The target was a Planctomycetota protein, or one domain of it, annotated as acting in recombination and DNA repair. Its site consisted of an alanine-rich helical face, bordered by charged residues and by loops, one of which carried a tryptophan.

Target sequence: MTSESPKSPEWTEREPESDPMRTAFVAAIEALRPGEVVSYGDVAARAGYPRRHRAVGQLLGASSDALPWWRVVYNDGRLPPVNPSLQEQRLLEEGVIMKRLRVLKSPLGRFAPALQSELVDPAQDL

Starting design, an 85-residue helical minibinder: EEEFLRRLRRRLRSPEARRFFEAVRALVRGKRREGESERAIAEFLRFVFANWFRRLVRGDPEAARRYLPEAVELLARRFDELFAR

Folding the sequences together gives this model.
């Protein structure tokens, strides 16, 4: 009866239960690349819930340790007041241009130069 | 080792994993509408799949280090299986 093999890994027993909106927010936030800065509204819109930007903030406040929370800022580039010095430091390390806790320019995202994503040709379908 | 990957493949067929893959497909469609190159989209997918796997095995950091490359490949294959048509 008793097996020397380990039982199930914890990740198979404690699968997180999440609704589609939370899953979509998590996916959209995890998708942010180094140097990509977006607003809470951008996350919500990308996730398919364009009026739920406040829910994005609630998600990040509850579980930000596992997500690249520092890449999400206000629409005008201001950093939220939770830990703006750490956020600024991480953004600077990713090539984001900052002034007085505000994002001015970033390689990617809301504060990037326009027209940078040009399709050369379709890659393999996903 | 092989058992770990078999369990991962089974996990990738779960309803929760499917919801994740559907969310990622929506993001890919948005990126294509905004003109991102297919190379950039491929890099995006590998990045997102790596992050998902790291979250999945957060309680087992050795598994994260040991299986990450294969896990990303398995997620990519499963994503293609679901949406390549």

Every structure and every change in binding described here was computed by modelling the complex, and none was measured.

In the starting model, binder helices 2 and 3 lay against the target helix running from P20 to A31, while binder F4, R7, L8, R11, L56 and V57 gathered around target W11. Each variant was made from the best design so far, the incumbent, and compared with it. All edits were to the binder.

The first variant, K31N+F44D, changed a lysine near the like charge of target R33 and a phenylalanine resting on target A31. It was predicted to weaken binding, and no reliable pose emerged. Placing a carboxylate against alanine may have cost more than any relief of repulsion, although the edits were not separated.

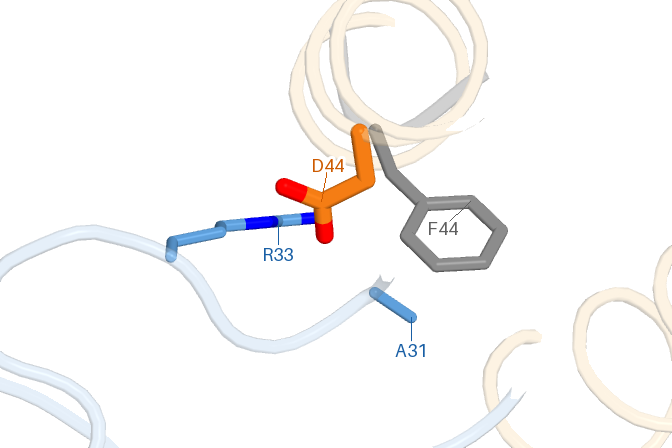
F44D is overlaid on the starting pose, with the old side chain gray, the new one orange and target A31 and R33 blue. Each close-up shows one of several predicted models, with close polar atoms joined by dashes; only those that persist from model to model count as bonds in the text.

F47K replaced a helix 3 ring that lay against target A31 and R33. Predicted affinity fell sharply. The binder could not be placed with confidence, plausibly because lysine removed a broad nonpolar surface and brought a positive charge toward the target arginine.

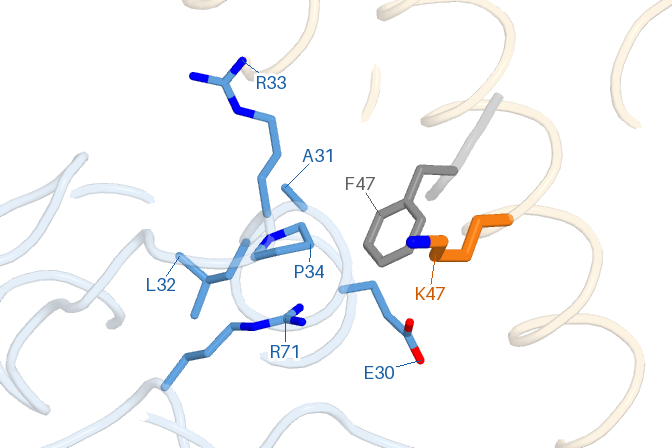
F47K is shown with target E30 to P34 and R71.

E34L changed a helix 2 glutamate that had no consistent contact with the target. The variant was predicted to bind far more weakly, and its pose was uncertain. The interface contacts did not explain this result.

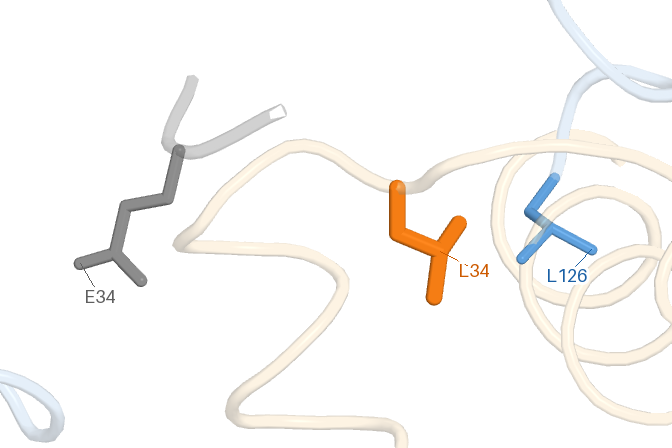
E34L is overlaid on the starting pose, with target L126 drawn.

F47N put a small, neutral amide in place of the ring on target A31 and R33. This was predicted to weaken binding greatly, leaving no well-defined complex. Since asparagine is uncharged, loss of the ring seemed a better common explanation for both edits at this position than repulsion alone.

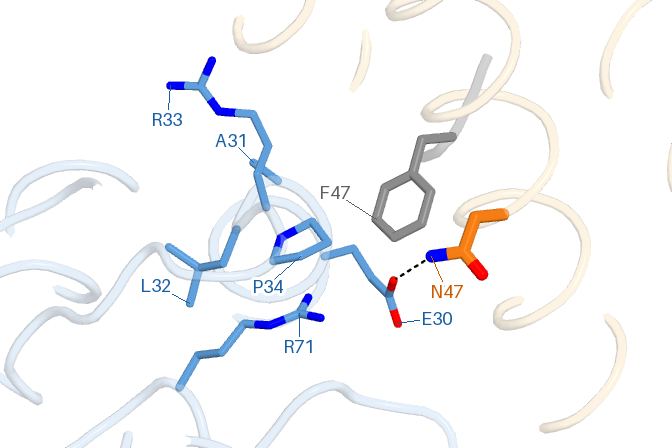
F47N is shown beside target E30 to P34 and R71.

R19E+F20Y altered neighbours on helix 2, where the arginine had contacted target P20 and T23 and the phenylalanine target A27. Predicted affinity rose markedly, and the variant became the incumbent. In a shifted pose, binder E19 hydrogen-bonded to target S18 and T23 while still touching P20, and binder A23 gained contact with target T23. Binder Y20 only grazed target T23, A27 and E30. A carboxylate is a good acceptor for serine and threonine hydroxyls, which may explain the gain, but neither edit was tested alone.

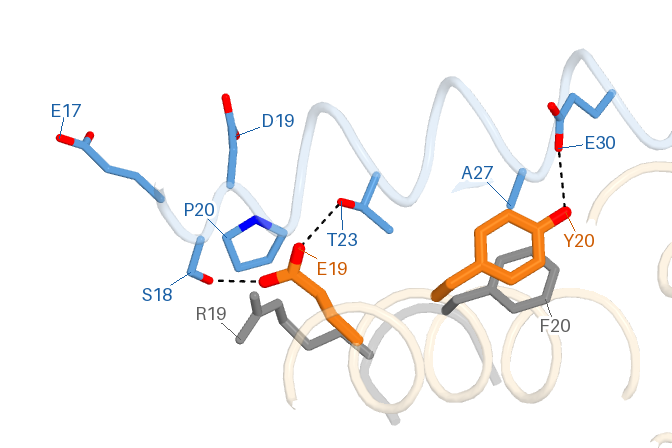
R19E+F20Y is shown with target S18, D19, P20, T23, A27 and E30.

F44M+V48F changed two helix 3 residues that both sat against target A31. The pair was predicted to weaken binding severely, and no dependable pose was found. Exchanging a ring for a flexible chain while enlarging the nearby valine probably spoiled the fit around the alanine, though either edit could have been responsible.

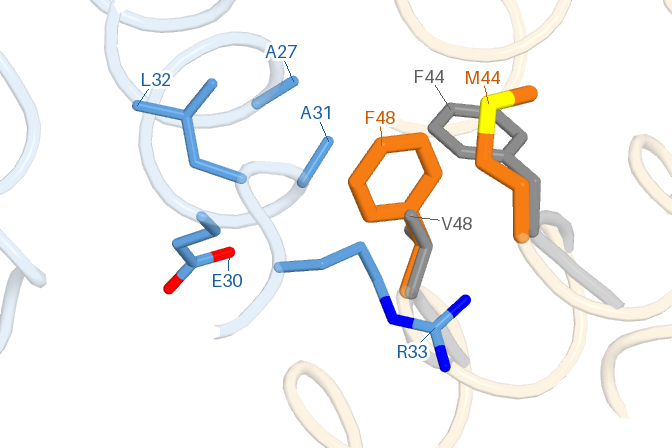
F44M+V48F is overlaid on the incumbent's pose near target A27 and E30 to R33.

L27V shortened a helix 2 side chain that reached target A27, A28 and R46. Predicted affinity fell steeply, and the binder's placement became uncertain. Valine may have been too short to reach this surface, and it also suits helices less well than leucine.

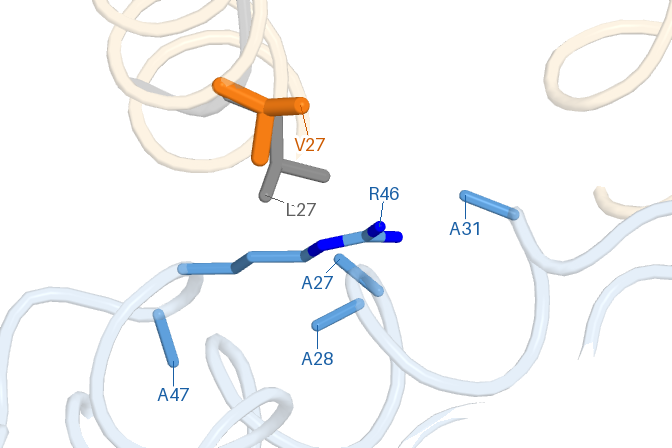
L27V is overlaid on the incumbent's pose with target A27, A28, A31, R46 and A47.

R11E reversed the charge of a helix 1 residue that, in the incumbent, lightly brushed target E10 to R14. The variant was predicted to bind much more weakly. The binder moved, leaving the new glutamate in marginal contact with target S8. Binder A23 lost target T23, and binder N51 lost its hydrogen bond to the backbone of target E30. Repulsion from the glutamate-rich target loop was a plausible cause.

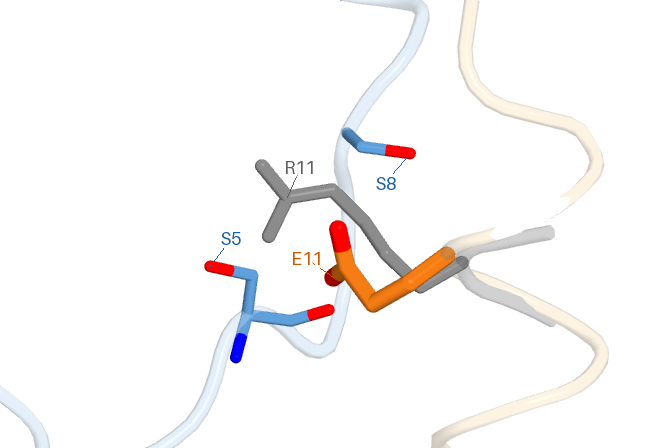
R11E is shown near target S5 and S8, with the incumbent superposed on the variant's pose.

A23G removed the helix 2 methyl group that met target T23 and A24. It was predicted to weaken binding substantially and gave no trustworthy pose. Glycine probably both left a gap at a close contact and loosened the helix.

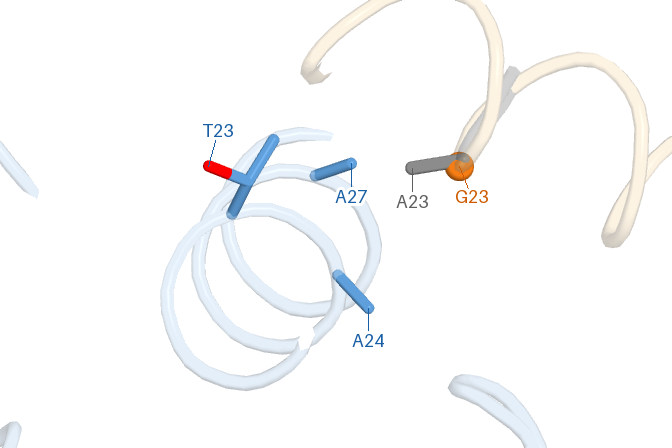
A23G is overlaid on the incumbent's pose with target T23, A24 and A27.

R11L+N51E replaced the arginine skimming target E10 to R14 and the asparagine bonded to the backbone of target E30. Predicted affinity dropped greatly, with no settled arrangement of the chains. Glutamate lacks asparagine's amide donor and would have approached the like charge of target E30. Losing the arginine beside an acidic loop may also have mattered, and the two effects could not be separated.

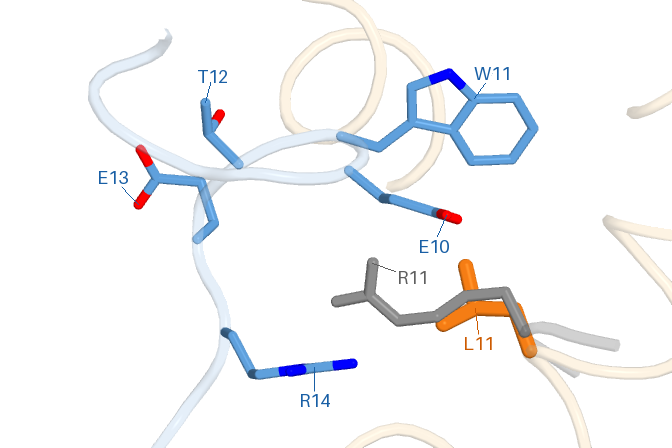
R11L is overlaid on the incumbent's pose beside target E10 to R14.

R58V changed a binder loop residue in slight contact with target A66. The variant was predicted to bind far more weakly and could not be docked reliably. So faint a contact did not account for the loss, although the positive charge may have complemented nearby target acids.

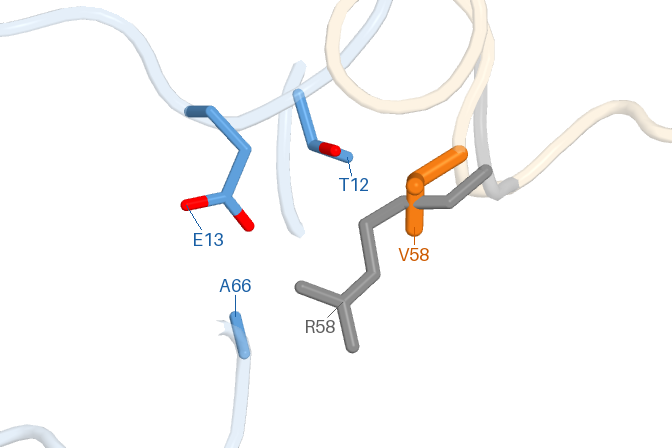
R58V is overlaid on the incumbent's pose with target T12, E13 and A66.

F47I substituted a branched aliphatic chain for the ring, which in this incumbent covered target A31, L32 and R33. Predicted affinity fell heavily, and the pose was poorly defined. Hydrophobicity alone appeared insufficient here, suggesting that the ring's size or flatness mattered.

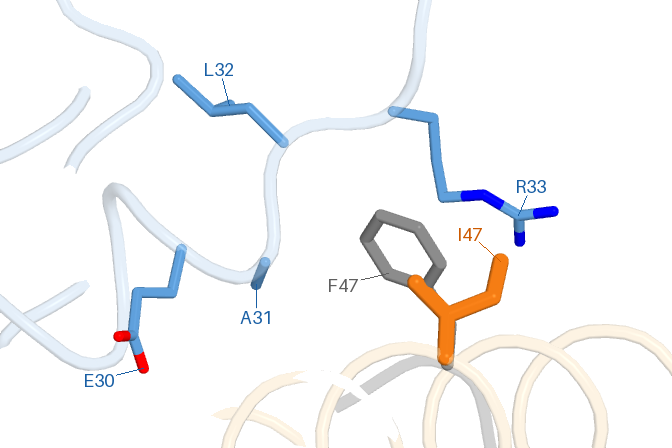
F47I is overlaid on the incumbent's pose next to target E30 to R33.

L8K+E16Y changed a helix 1 leucine lying against target W11 and a helix 2 glutamate at the fringe of target R14 and E15. The combination was predicted to weaken binding considerably. In an altered pose, binder Y16 met target P16, but binder K8 had no lasting partner, and binder F4, R7 and L56 all lost target W11. Disruption of the cluster around the tryptophan probably outweighed the new proline contact, though neither edit was isolated.

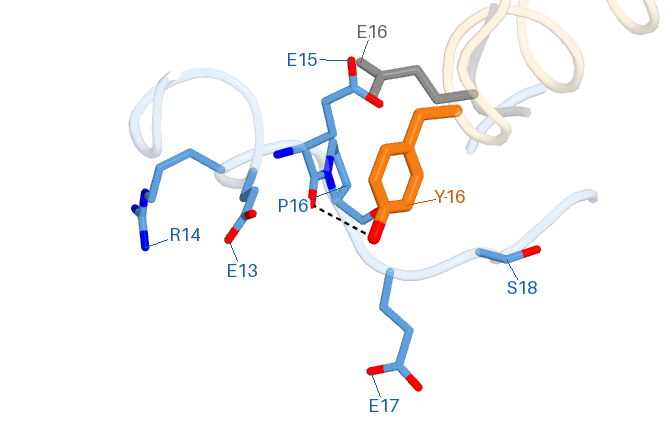
E16Y is shown with target E13 to S18.

L56V trimmed a helix 3 residue in contact with target W11. It was predicted to strengthen binding and was carried forward in the new incumbent. The valine still lay against the tryptophan. A more compact side chain may have accommodated the ring better, but the unchanged contact offered no clear explanation.

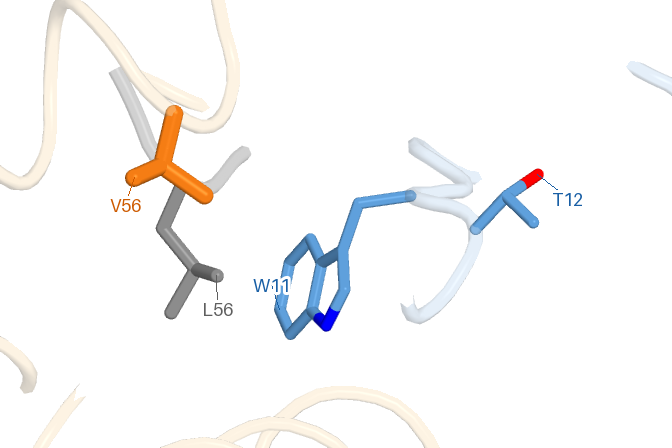
L56V is shown with target W11 and T12.

D60M replaced a binder loop aspartate that rested against target P9. Predicted affinity fell sharply. The pose changed so that the methionine only skimmed target W11, and although binder P61 gained contact with that tryptophan, binder E19 lost its hydrogen bond to target T23. The aspartate may have helped shape the loop, as its short side chain often bonds to nearby backbone amides.

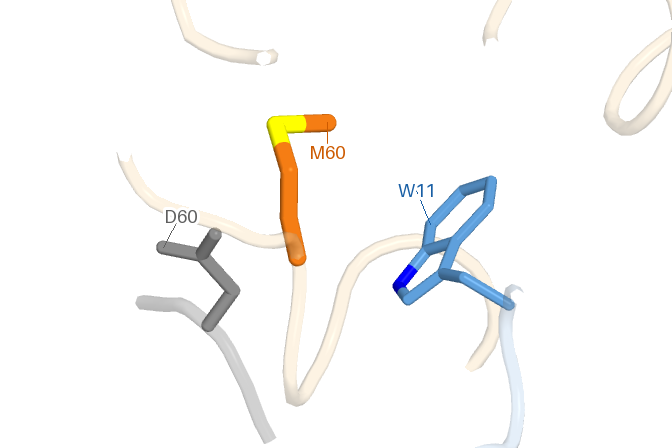
D60M is shown with target W11, the incumbent being superposed on the variant's pose.

D60I put a branched nonpolar residue at the same position beside target P9. The variant was predicted to bind much more weakly. The binder again moved, and isoleucine made only glancing contact with target W11. Both substitutions were consistent with a need for a short, polar residue in this loop.

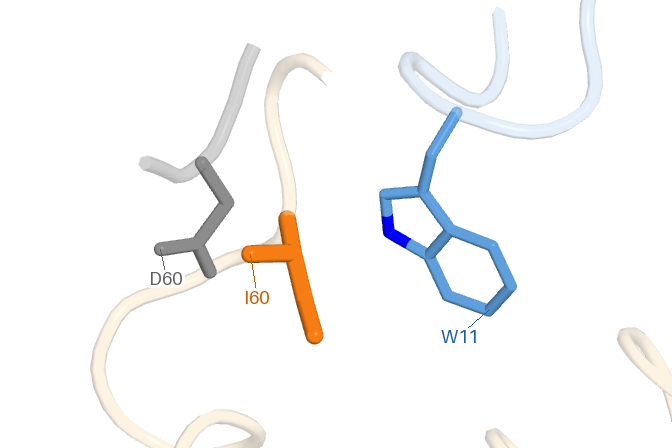
D60I is shown near target W11, with the incumbent aligned to the variant's pose.

F47N was then made in the current incumbent, removing the ring from target A31, L32 and R33. It was predicted to weaken binding greatly, as it had in the starting design, and no reliable pose resulted. The edits retained since then had apparently not relieved the dependence on this ring.

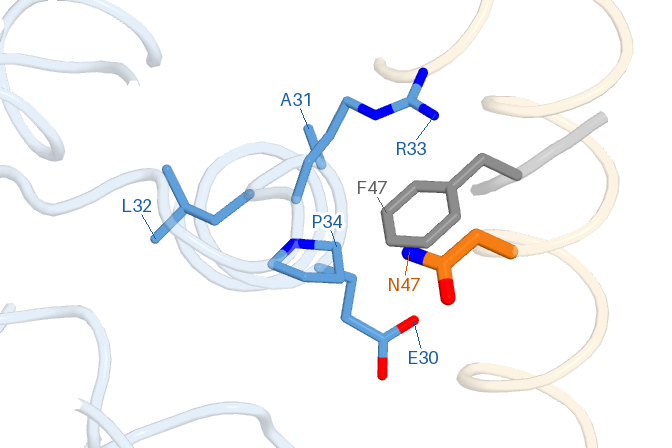
F47N is shown with target E30 to P34.

F47L offered leucine to the same patch of target A31, L32 and R33. Predicted affinity fell far below the incumbent's, and the binding geometry was unresolved. Because leucine is both nonpolar and well suited to helices, the result pointed again to the broad aromatic face of phenylalanine.

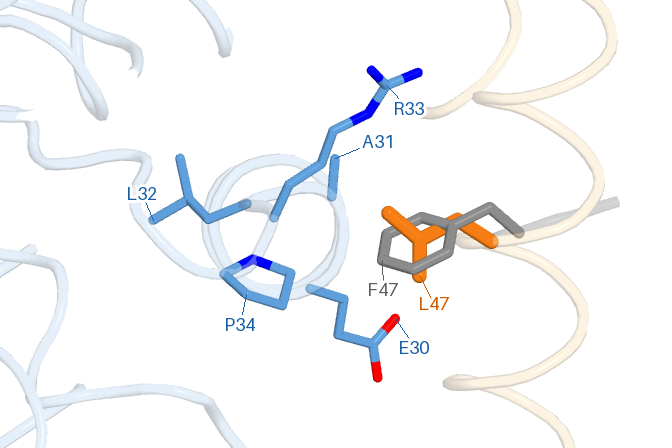
F47L is shown alongside target E30 to P34.

W52R replaced a helix 3 tryptophan that scarcely reached target E30. The variant was predicted to bind more tightly and became the incumbent. The arginine formed a salt bridge with target E30, lay against target W11 and hydrogen-bonded to that residue's backbone. As the pose adjusted, binder L12 and A17 also met target W11, and binder R58 paired with target D65. Arginine's length and charged tip probably let it link the target's helix and loop.

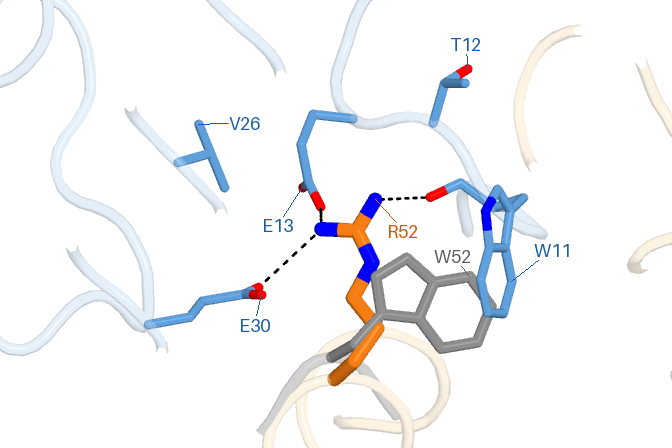
W52R is shown with target W11, T12, E13, V26 and E30.

The best design overall carried R19E+F20Y+W52R+L56V. It was predicted to bind far more tightly than the starting design, and its interface was modelled with confidence.

Final sequence: EEEFLRRLRRRLRSPEAREYFEAVRALVRGKRREGESERAIAEFLRFVFANRFRRVVRGDPEAARRYLPEAVELLARRFDELFAR

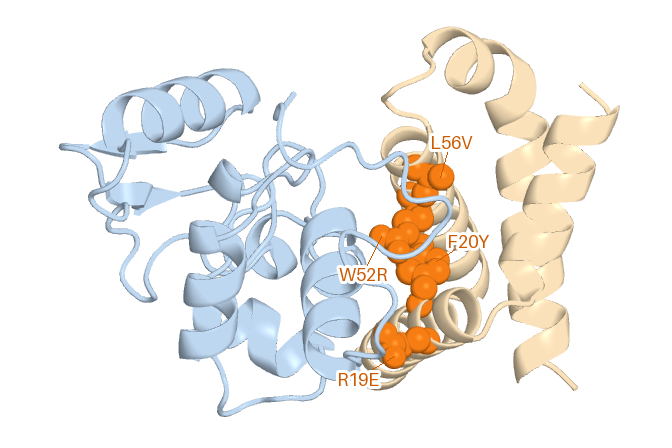
The final complex is shown with the target pale blue, the binder pale orange and the side chains that differ from the start as orange spheres.

Taken together, the predictions favored closely fitted nonpolar side chains over the target's alanine-rich helix. Binder A23 covered target T23 and A24, binder L27 covered target A27 and A28, and binder F44, F47 and V48 surrounded target A31. At binder position 47, phenylalanine was strongly preferred to every alternative tried. Target W11 formed a second anchor, enclosed in the final model by binder L12, A17, Y20, R52, V56 and L75, with valine preferred to leucine at position 56.

Around these patches, the predictions favored complementary polar groups: binder E19, introduced together with Y20, facing target S18 and T23; binder N51 on the backbone of target E30; and arginines at binder positions 52, 55 and 58 facing target E30 and D65. They disfavored shortening binder A23 or L27, placing charges against target A31, reversing the charge of binder R11 beside the acidic target loop, and putting nonpolar residues in place of binder E34, R58 or D60, even where direct contact was slight or absent.